Redesigning a nanobody against an archaeal HTH domain-containing protein

The target was an HTH domain-containing protein from Candidatus Bathyarchaeota archaeon.

Target sequence: MYILRLSDLEKYILRTLSSSDKPLTCIEIARKLGIDGRKIAGKLRALKRLNYVIESDKKYSITHRGRDALLDL

Starting nanobody, numbered sequentially along the chain: QVQLVESGGGLVQVGGSLRLSCVVSGSISSLGVMGWYRQAPGKRREMVADIIGDSNTFYAGSVKGRFTISRDNAKKTSYLQMNNVKPEDTGVYYCRLFSDDGYWGQGTQVTVSS

Predicted complex (target, then binder):
């Protein structure tokens, strides 16, 4: 059992993806958040390692595990 | 320097309404995510509402359906409309701005009386 620790930016990325009806690129996520895309890219890599997001064709979507992580906030 | 100034707090009767405002001043590259948090005595600060962009809103379960967050980016302002307030809504309300850095306001007291 892991104790979940998400940074604020990771939470906002997951929330952005959870409310989207389509997968989003890193740039689209950054634009919606108004935050530097380089910071988004780093967090997307971390979220992907946790299986909270999946990447296909440079677009990201939230997984079931990612949605569960938001509920534990 | 970036400053967040809350206004609109005060005394409100159970079942009443109150609107909080938060104005962002100073130089900032983007407004990012705006939010409201609250803290009651002896409790930790908790998220009340966040707004990402123009309309992507998130609420704590305890306030969903009663509170509404909104923002006016031209005025660098977020709003928290509090309707049908309950005693449990009493606390210090803090506005938050998350962009490249995270910023907090000083807090404004909301007291719900019967």

Nothing here was measured; all structures and binding effects were predicted by computation.

1. The first round applied D50→M/F58→Y/D100→P to the starting nanobody, and the variant ranked far lower. Binder D50 had formed a salt bridge with target R15, F58 had rested against the same arginine, and the D100 backbone had hydrogen-bonded to target K39. The variant could not be placed reliably on the target. Methionine removed a complementary charge and proline restricted the backbone, so either may have hurt. The starting design remained the current lead.

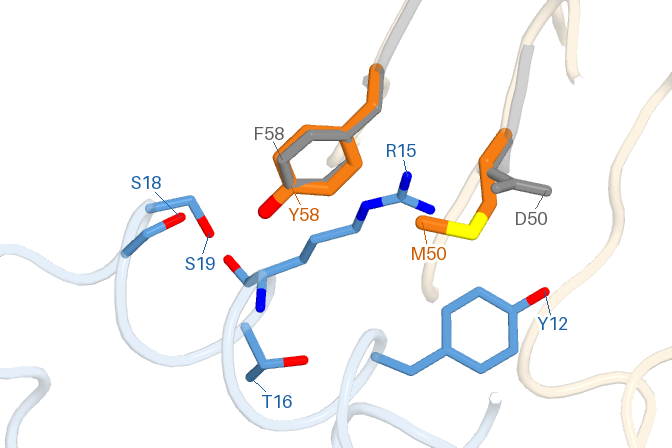
F58→Y and D50→M, overlaid on the earlier design's pose, with old side chains in gray, new ones in orange and target Y12, R15, T16, S18 and S19 in blue. In every panel, a dashed line is a polar contact in that particular model; only those that persist from model to model count as bonds in the text.

2. With S30→L/I52→L, the modelled interface improved. In CDR1, S30 had touched target G34 and hydrogen-bonded to its backbone; leucine gave up that bond but lay along target G34, I35 and D36. In CDR2, residue 52 kept its contact with target L33 and left Y12. New backbone hydrogen bonds joined binder G32 to target G34, and binder G53 to target K32 and L33. A closer fit around this helix end and loop probably explained the gain, and both changes were carried forward.

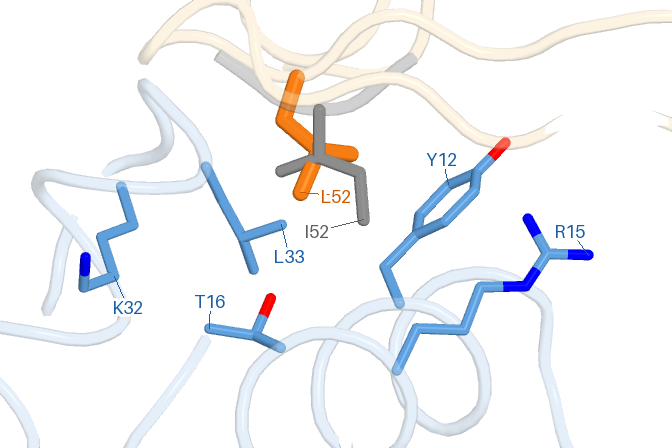
I52→L with target Y12, R15, T16, K32 and L33.

3. I28→V/L52→F was computed to be strongly unfavorable and was discarded. Binder residue 28 had no consistent target contact in either form, while residue 52 exchanged target L33 for T16. Binder Y37 and M47 reached target Y12 and R15, respectively, but L30 lost target I35, and the backbone bonds to target G34 and L33 disappeared. The pair of changes seemed to have shifted the nanobody away from its fit around the loop.

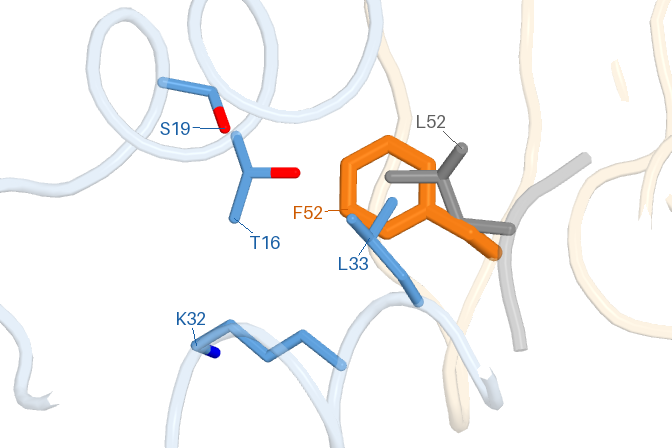
L52→F with target T16, S19, K32 and L33.

4. L30→S/F98→H was expected to reduce affinity sharply, so the current lead stood. Serine recovered its hydrogen bond to the target G34 backbone but lost leucine's broader contact with the loop. In CDR3, F98 had nestled among target D8, L9, Y12 and I35, whereas the smaller, more polar histidine met only Y12. Both changes reduced nonpolar contact, and their costs could not be separated.

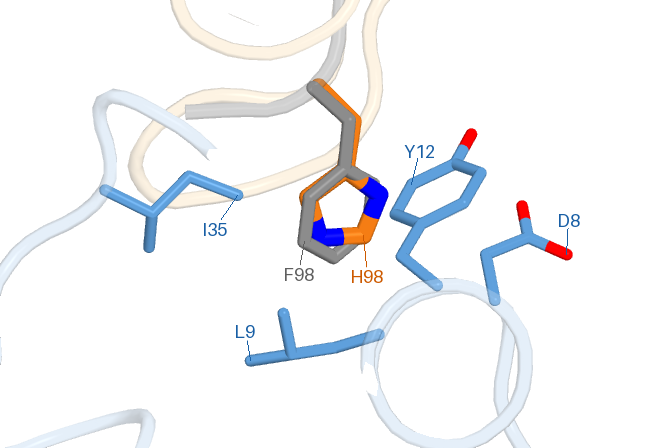
F98→H with target D8, L9, Y12 and I35.

5. After D54→E/F58→Y, the ranking was essentially unchanged. Binder D54 had held target K32 through a salt bridge, a backbone hydrogen bond and close contact, but the longer glutamate found no lasting partner. Binder G53 also lost its backbone bonds. Residue 58 left target S19, stayed against R15 and hydrogen-bonded to its backbone, while binder L52 gained target Y12 and R15. Gains may have offset losses, and neither change was kept.

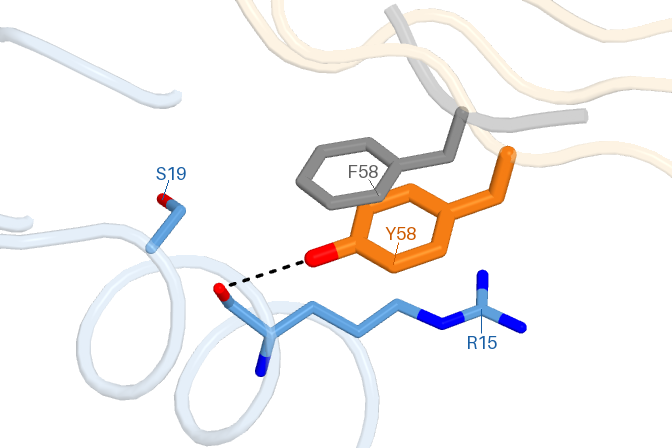
F58→Y with target R15 and S19.

6. The variant I28→V/L52→F/G102→D ranked lower and was set aside. Binder V28 had no regular target contact, F52 touched target T16 and L33, and D102 brought a negative charge near target D8. Binder D50 gained contact with target Y12, and D100 a salt bridge to target K39, but the contacts lost in round 3 were lost again. Only G102→D distinguished this variant from that one, so it appeared to soften the setback despite the nearby like charge.

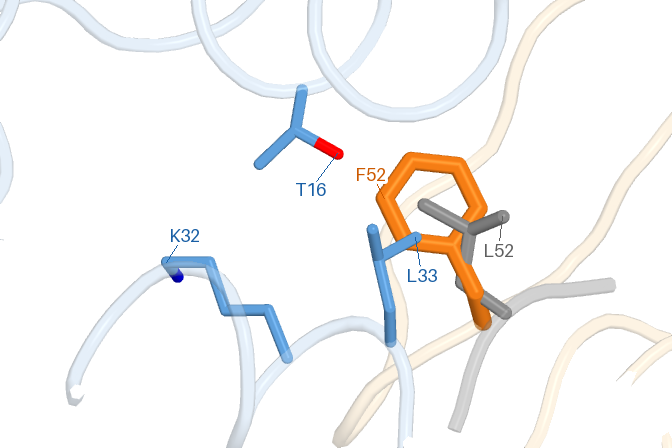
L52→F with target T16, K32 and L33.

7. With D54→G/F98→G, the modelled interface deteriorated severely, and the current lead was retained. No dependable binding arrangement emerged. The glycines removed both the carboxylate that had paired with target K32 and the ring that had sat among target D8, L9, Y12 and I35. Because the D54 contacts had been lost at little net cost in round 5, removal of the ring was the likelier cause.

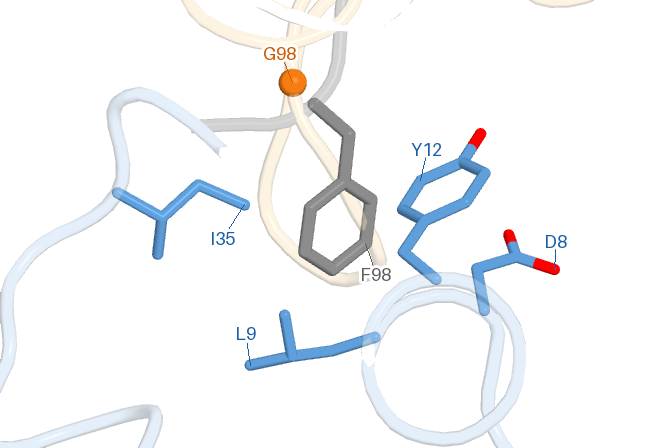
F98→G with target D8, L9, Y12 and I35.

8. G32→F/V33→L ranked far below the current lead and was dropped. Binder G32 had shared a backbone hydrogen bond with target G34, and V33 had leaned on target Y12. The variant's position on the target was uncertain. Added bulk where the backbones approached so closely may have held the proteins apart.

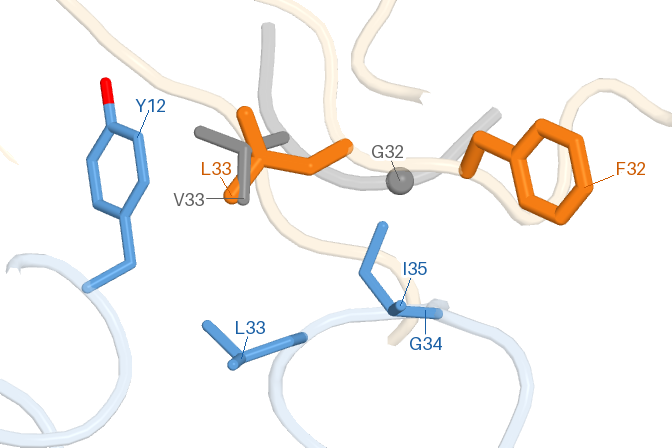
V33→L and G32→F with target Y12, L33, G34 and I35.

9. V33→L/D100→E was computed to be highly unfavorable and was not adopted. The original residues had contacted target Y12 and K39, respectively, and the variant gave no trustworthy complex, although each side chain had grown by just one carbon. Since binder D100 had bonded through its backbone and V33→L had also featured in round 8, suspicion fell on a poor fit of leucine against target Y12.

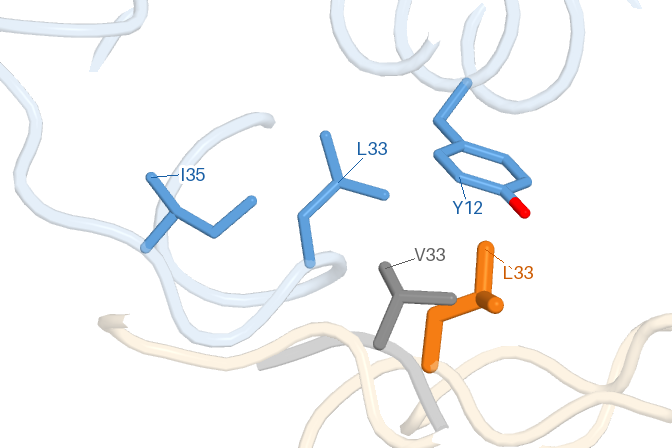
V33→L with target Y12, L33 and I35.

10. L30→V/D50→R/F98→G was expected to reduce affinity greatly, leaving the current lead in place. No binding mode could be assigned with confidence. Valine shortened the side chain that had covered target G34 to D36, arginine put a positive charge where aspartate had paired with target R15, and glycine removed the CDR3 ring. Any of these could have contributed.

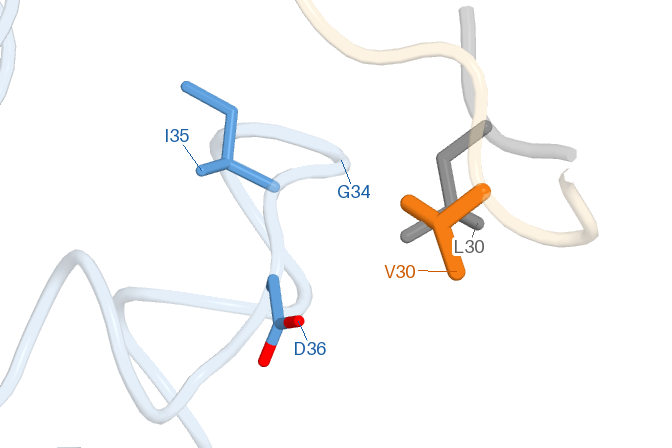
L30→V with target G34, I35 and D36.

11. On introducing D50→F/F58→D, the design ranked far lower, and the pair was rejected. Binder D50 had supplied a countercharge to target R15, while F58 had lain against target R15 and S19. Swapping them preserved the composition but left no reliable model of the complex, which suggested that the placement of acid and ring mattered.

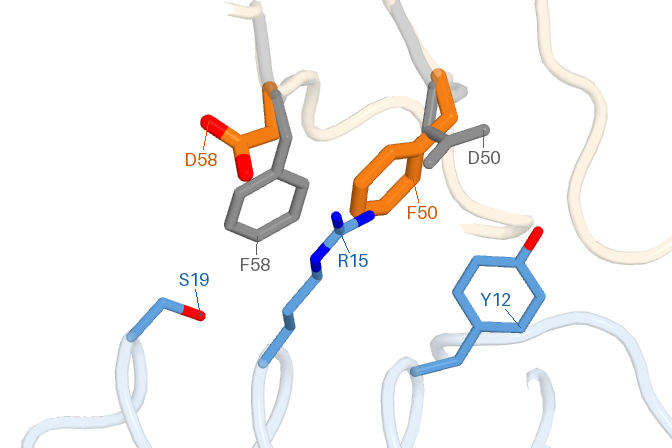
F58→D and D50→F, overlaid on the earlier design's pose, with target Y12, R15 and S19.

12. L52→F/S55→G/G102→D was computed to be favorable, and this variant became the current lead. Where binder L52 had touched only target L33, phenylalanine spanned Y12, R15 and L33. Binder R96 gained a hydrogen bond to target Y12, although D50 lost its salt bridge to target R15 and D102 lay near the like charge of target D8. Unlike in rounds 3 and 6, the backbone bonds survived. Residue 55 had no persistent target contact before or after, but glycine may have let CDR2 accommodate the ring; retaining binder I28 was another possible reason.

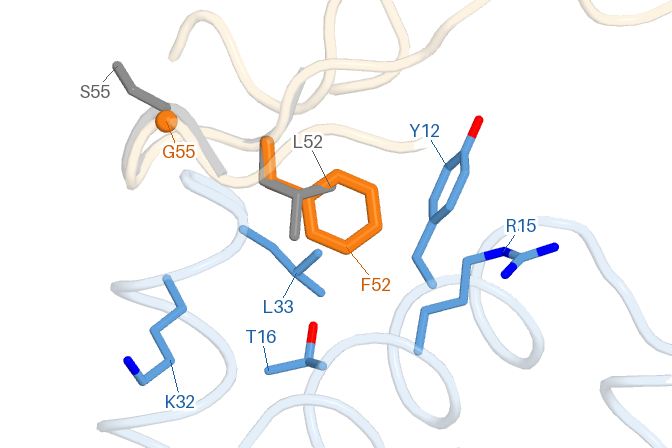
L52→F and S55→G with target Y12, R15, T16, K32 and L33.

13. G55→D/F98→H was computed to be roughly neutral and was not carried forward. Binder residue 55 still had no stable partner on the target. Histidine kept target Y12 but lost L9 and I35, while binder D102 was no longer close to target D8. Reduced repulsion may have balanced the lost nonpolar contact. In this combination, neither G55 nor F98 was indispensable.

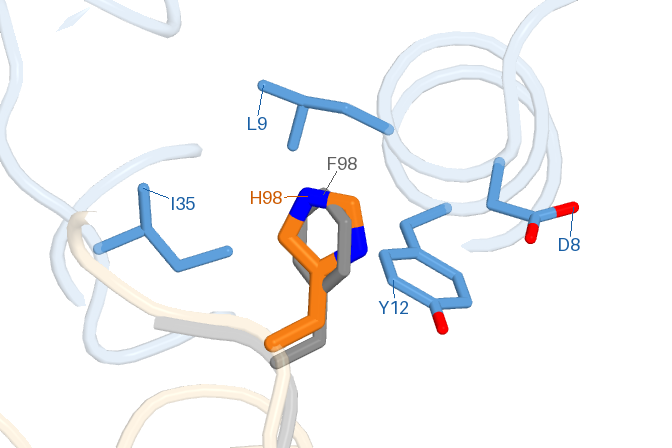
F98→H with target D8, L9, Y12 and I35.

14. With L31→I/F52→Y/F98→H, the modelled interface deteriorated markedly, and the current lead stayed. Binder residue 31 still only grazed target G34, Y52 kept the partners of F52, and H98 retained target L9 and Y12 but lost I35. Binder L30 lost target D36 and R96 its bond to target Y12, while the gains included a restored salt bridge from D50 to target R15. These contacts did not readily explain so large a drop, though burying more polar rings at both 52 and 98 may have been costly.

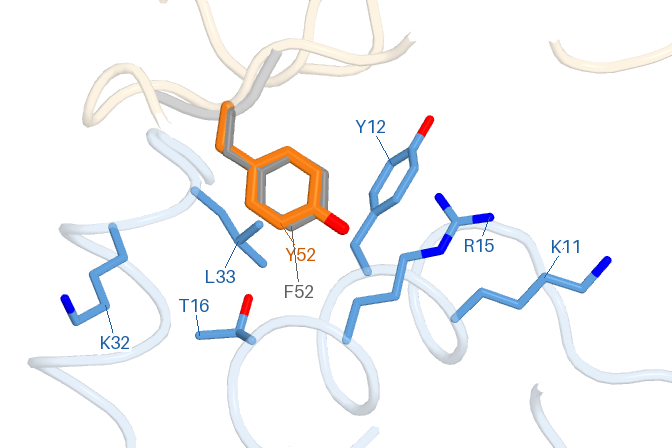
F52→Y with target K11, Y12, R15, T16, K32 and L33.

15. L30→Y/G53→N was expected to enhance affinity, and both changes entered the current lead. Tyrosine covered target G34, I35 and D36, as leucine had. Binder N53 kept the backbone bond to target K32 and lost that to L33, but it added a hydrogen bond to the target R31 backbone and settled against L33 and G34. An amide is well suited to the exposed backbone groups at a helix end, although the larger surface of Y30 may also have helped.

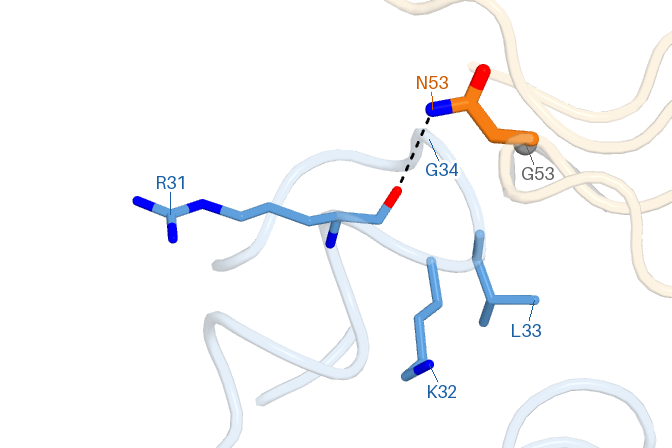
G53→N with target R31, K32, L33 and G34.

16. Y30→F/F52→L ranked lower and was not kept. Binder F30 touched the same loop residues as tyrosine, whereas L52 held target L33 but lost Y12 and R15. Binder D50 gained a hydrogen bond and close contact with target Y12, and F98 reached target D8. The shorter reach at 52 was a plausible cause of the decline, but a role for the Y30 hydroxyl could not be excluded.

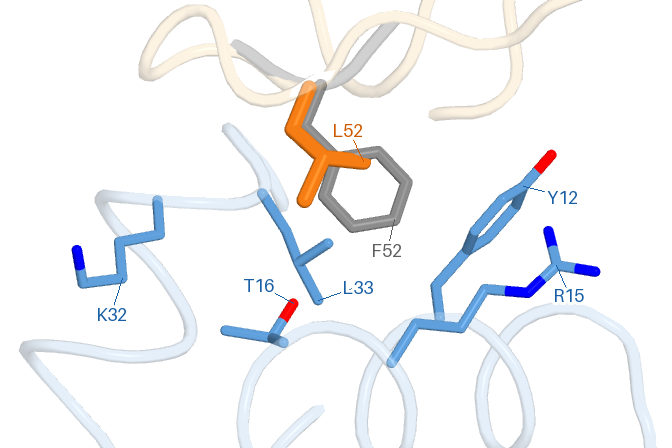
F52→L with target Y12, R15, T16, K32 and L33.

The best design overall came from round 15 and differed from the start by S30→Y/I52→F/G53→N/S55→G/G102→D. It ranked far higher than the starting nanobody, and its interface was predicted with confidence.

Final sequence: QVQLVESGGGLVQVGGSLRLSCVVSGSISYLGVMGWYRQAPGKRREMVADIFNDGNTFYAGSVKGRFTISRDNAKKTSYLQMNNVKPEDTGVYYCRLFSDDDYWGQGTQVTVSS

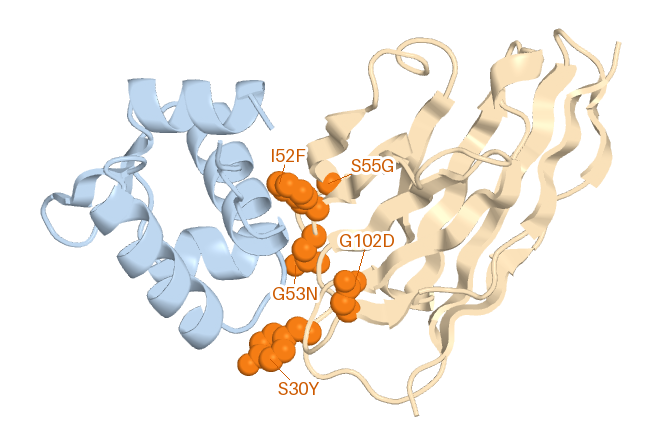
The whole final complex, with the target in pale blue, the binder in pale orange and side chains that differ from the start as orange spheres.

The predictions favored a binder that fitted closely around the target's helix end and loop, from R31 to D36. This meant a large side chain such as tyrosine or leucine at binder position 30, glycine at 32 for backbone pairing, asparagine at 53 and aspartate at 54 opposite target K32. Around target Y12, they favored nonpolar groups: a compact valine at binder 33, phenylalanine at 98, and phenylalanine at 52 provided the neighboring backbone bonds survived. Binder F58 against target R15, binder R96 paired with target D8 and Y12, binder N56 bonded to target S19, and the binder backbone at 99 and 100 bonded to target K39 completed the interface.

The predictions argued against enlarging binder residues 32 and 33, removing the ring at 98, or combining more polar rings at 52 and 98. They also supported keeping binder I28, despite its lack of consistent target contact, and D50, although its salt bridge was dispensable. Because changes were made in groups, these preferences applied most securely to the combinations tried.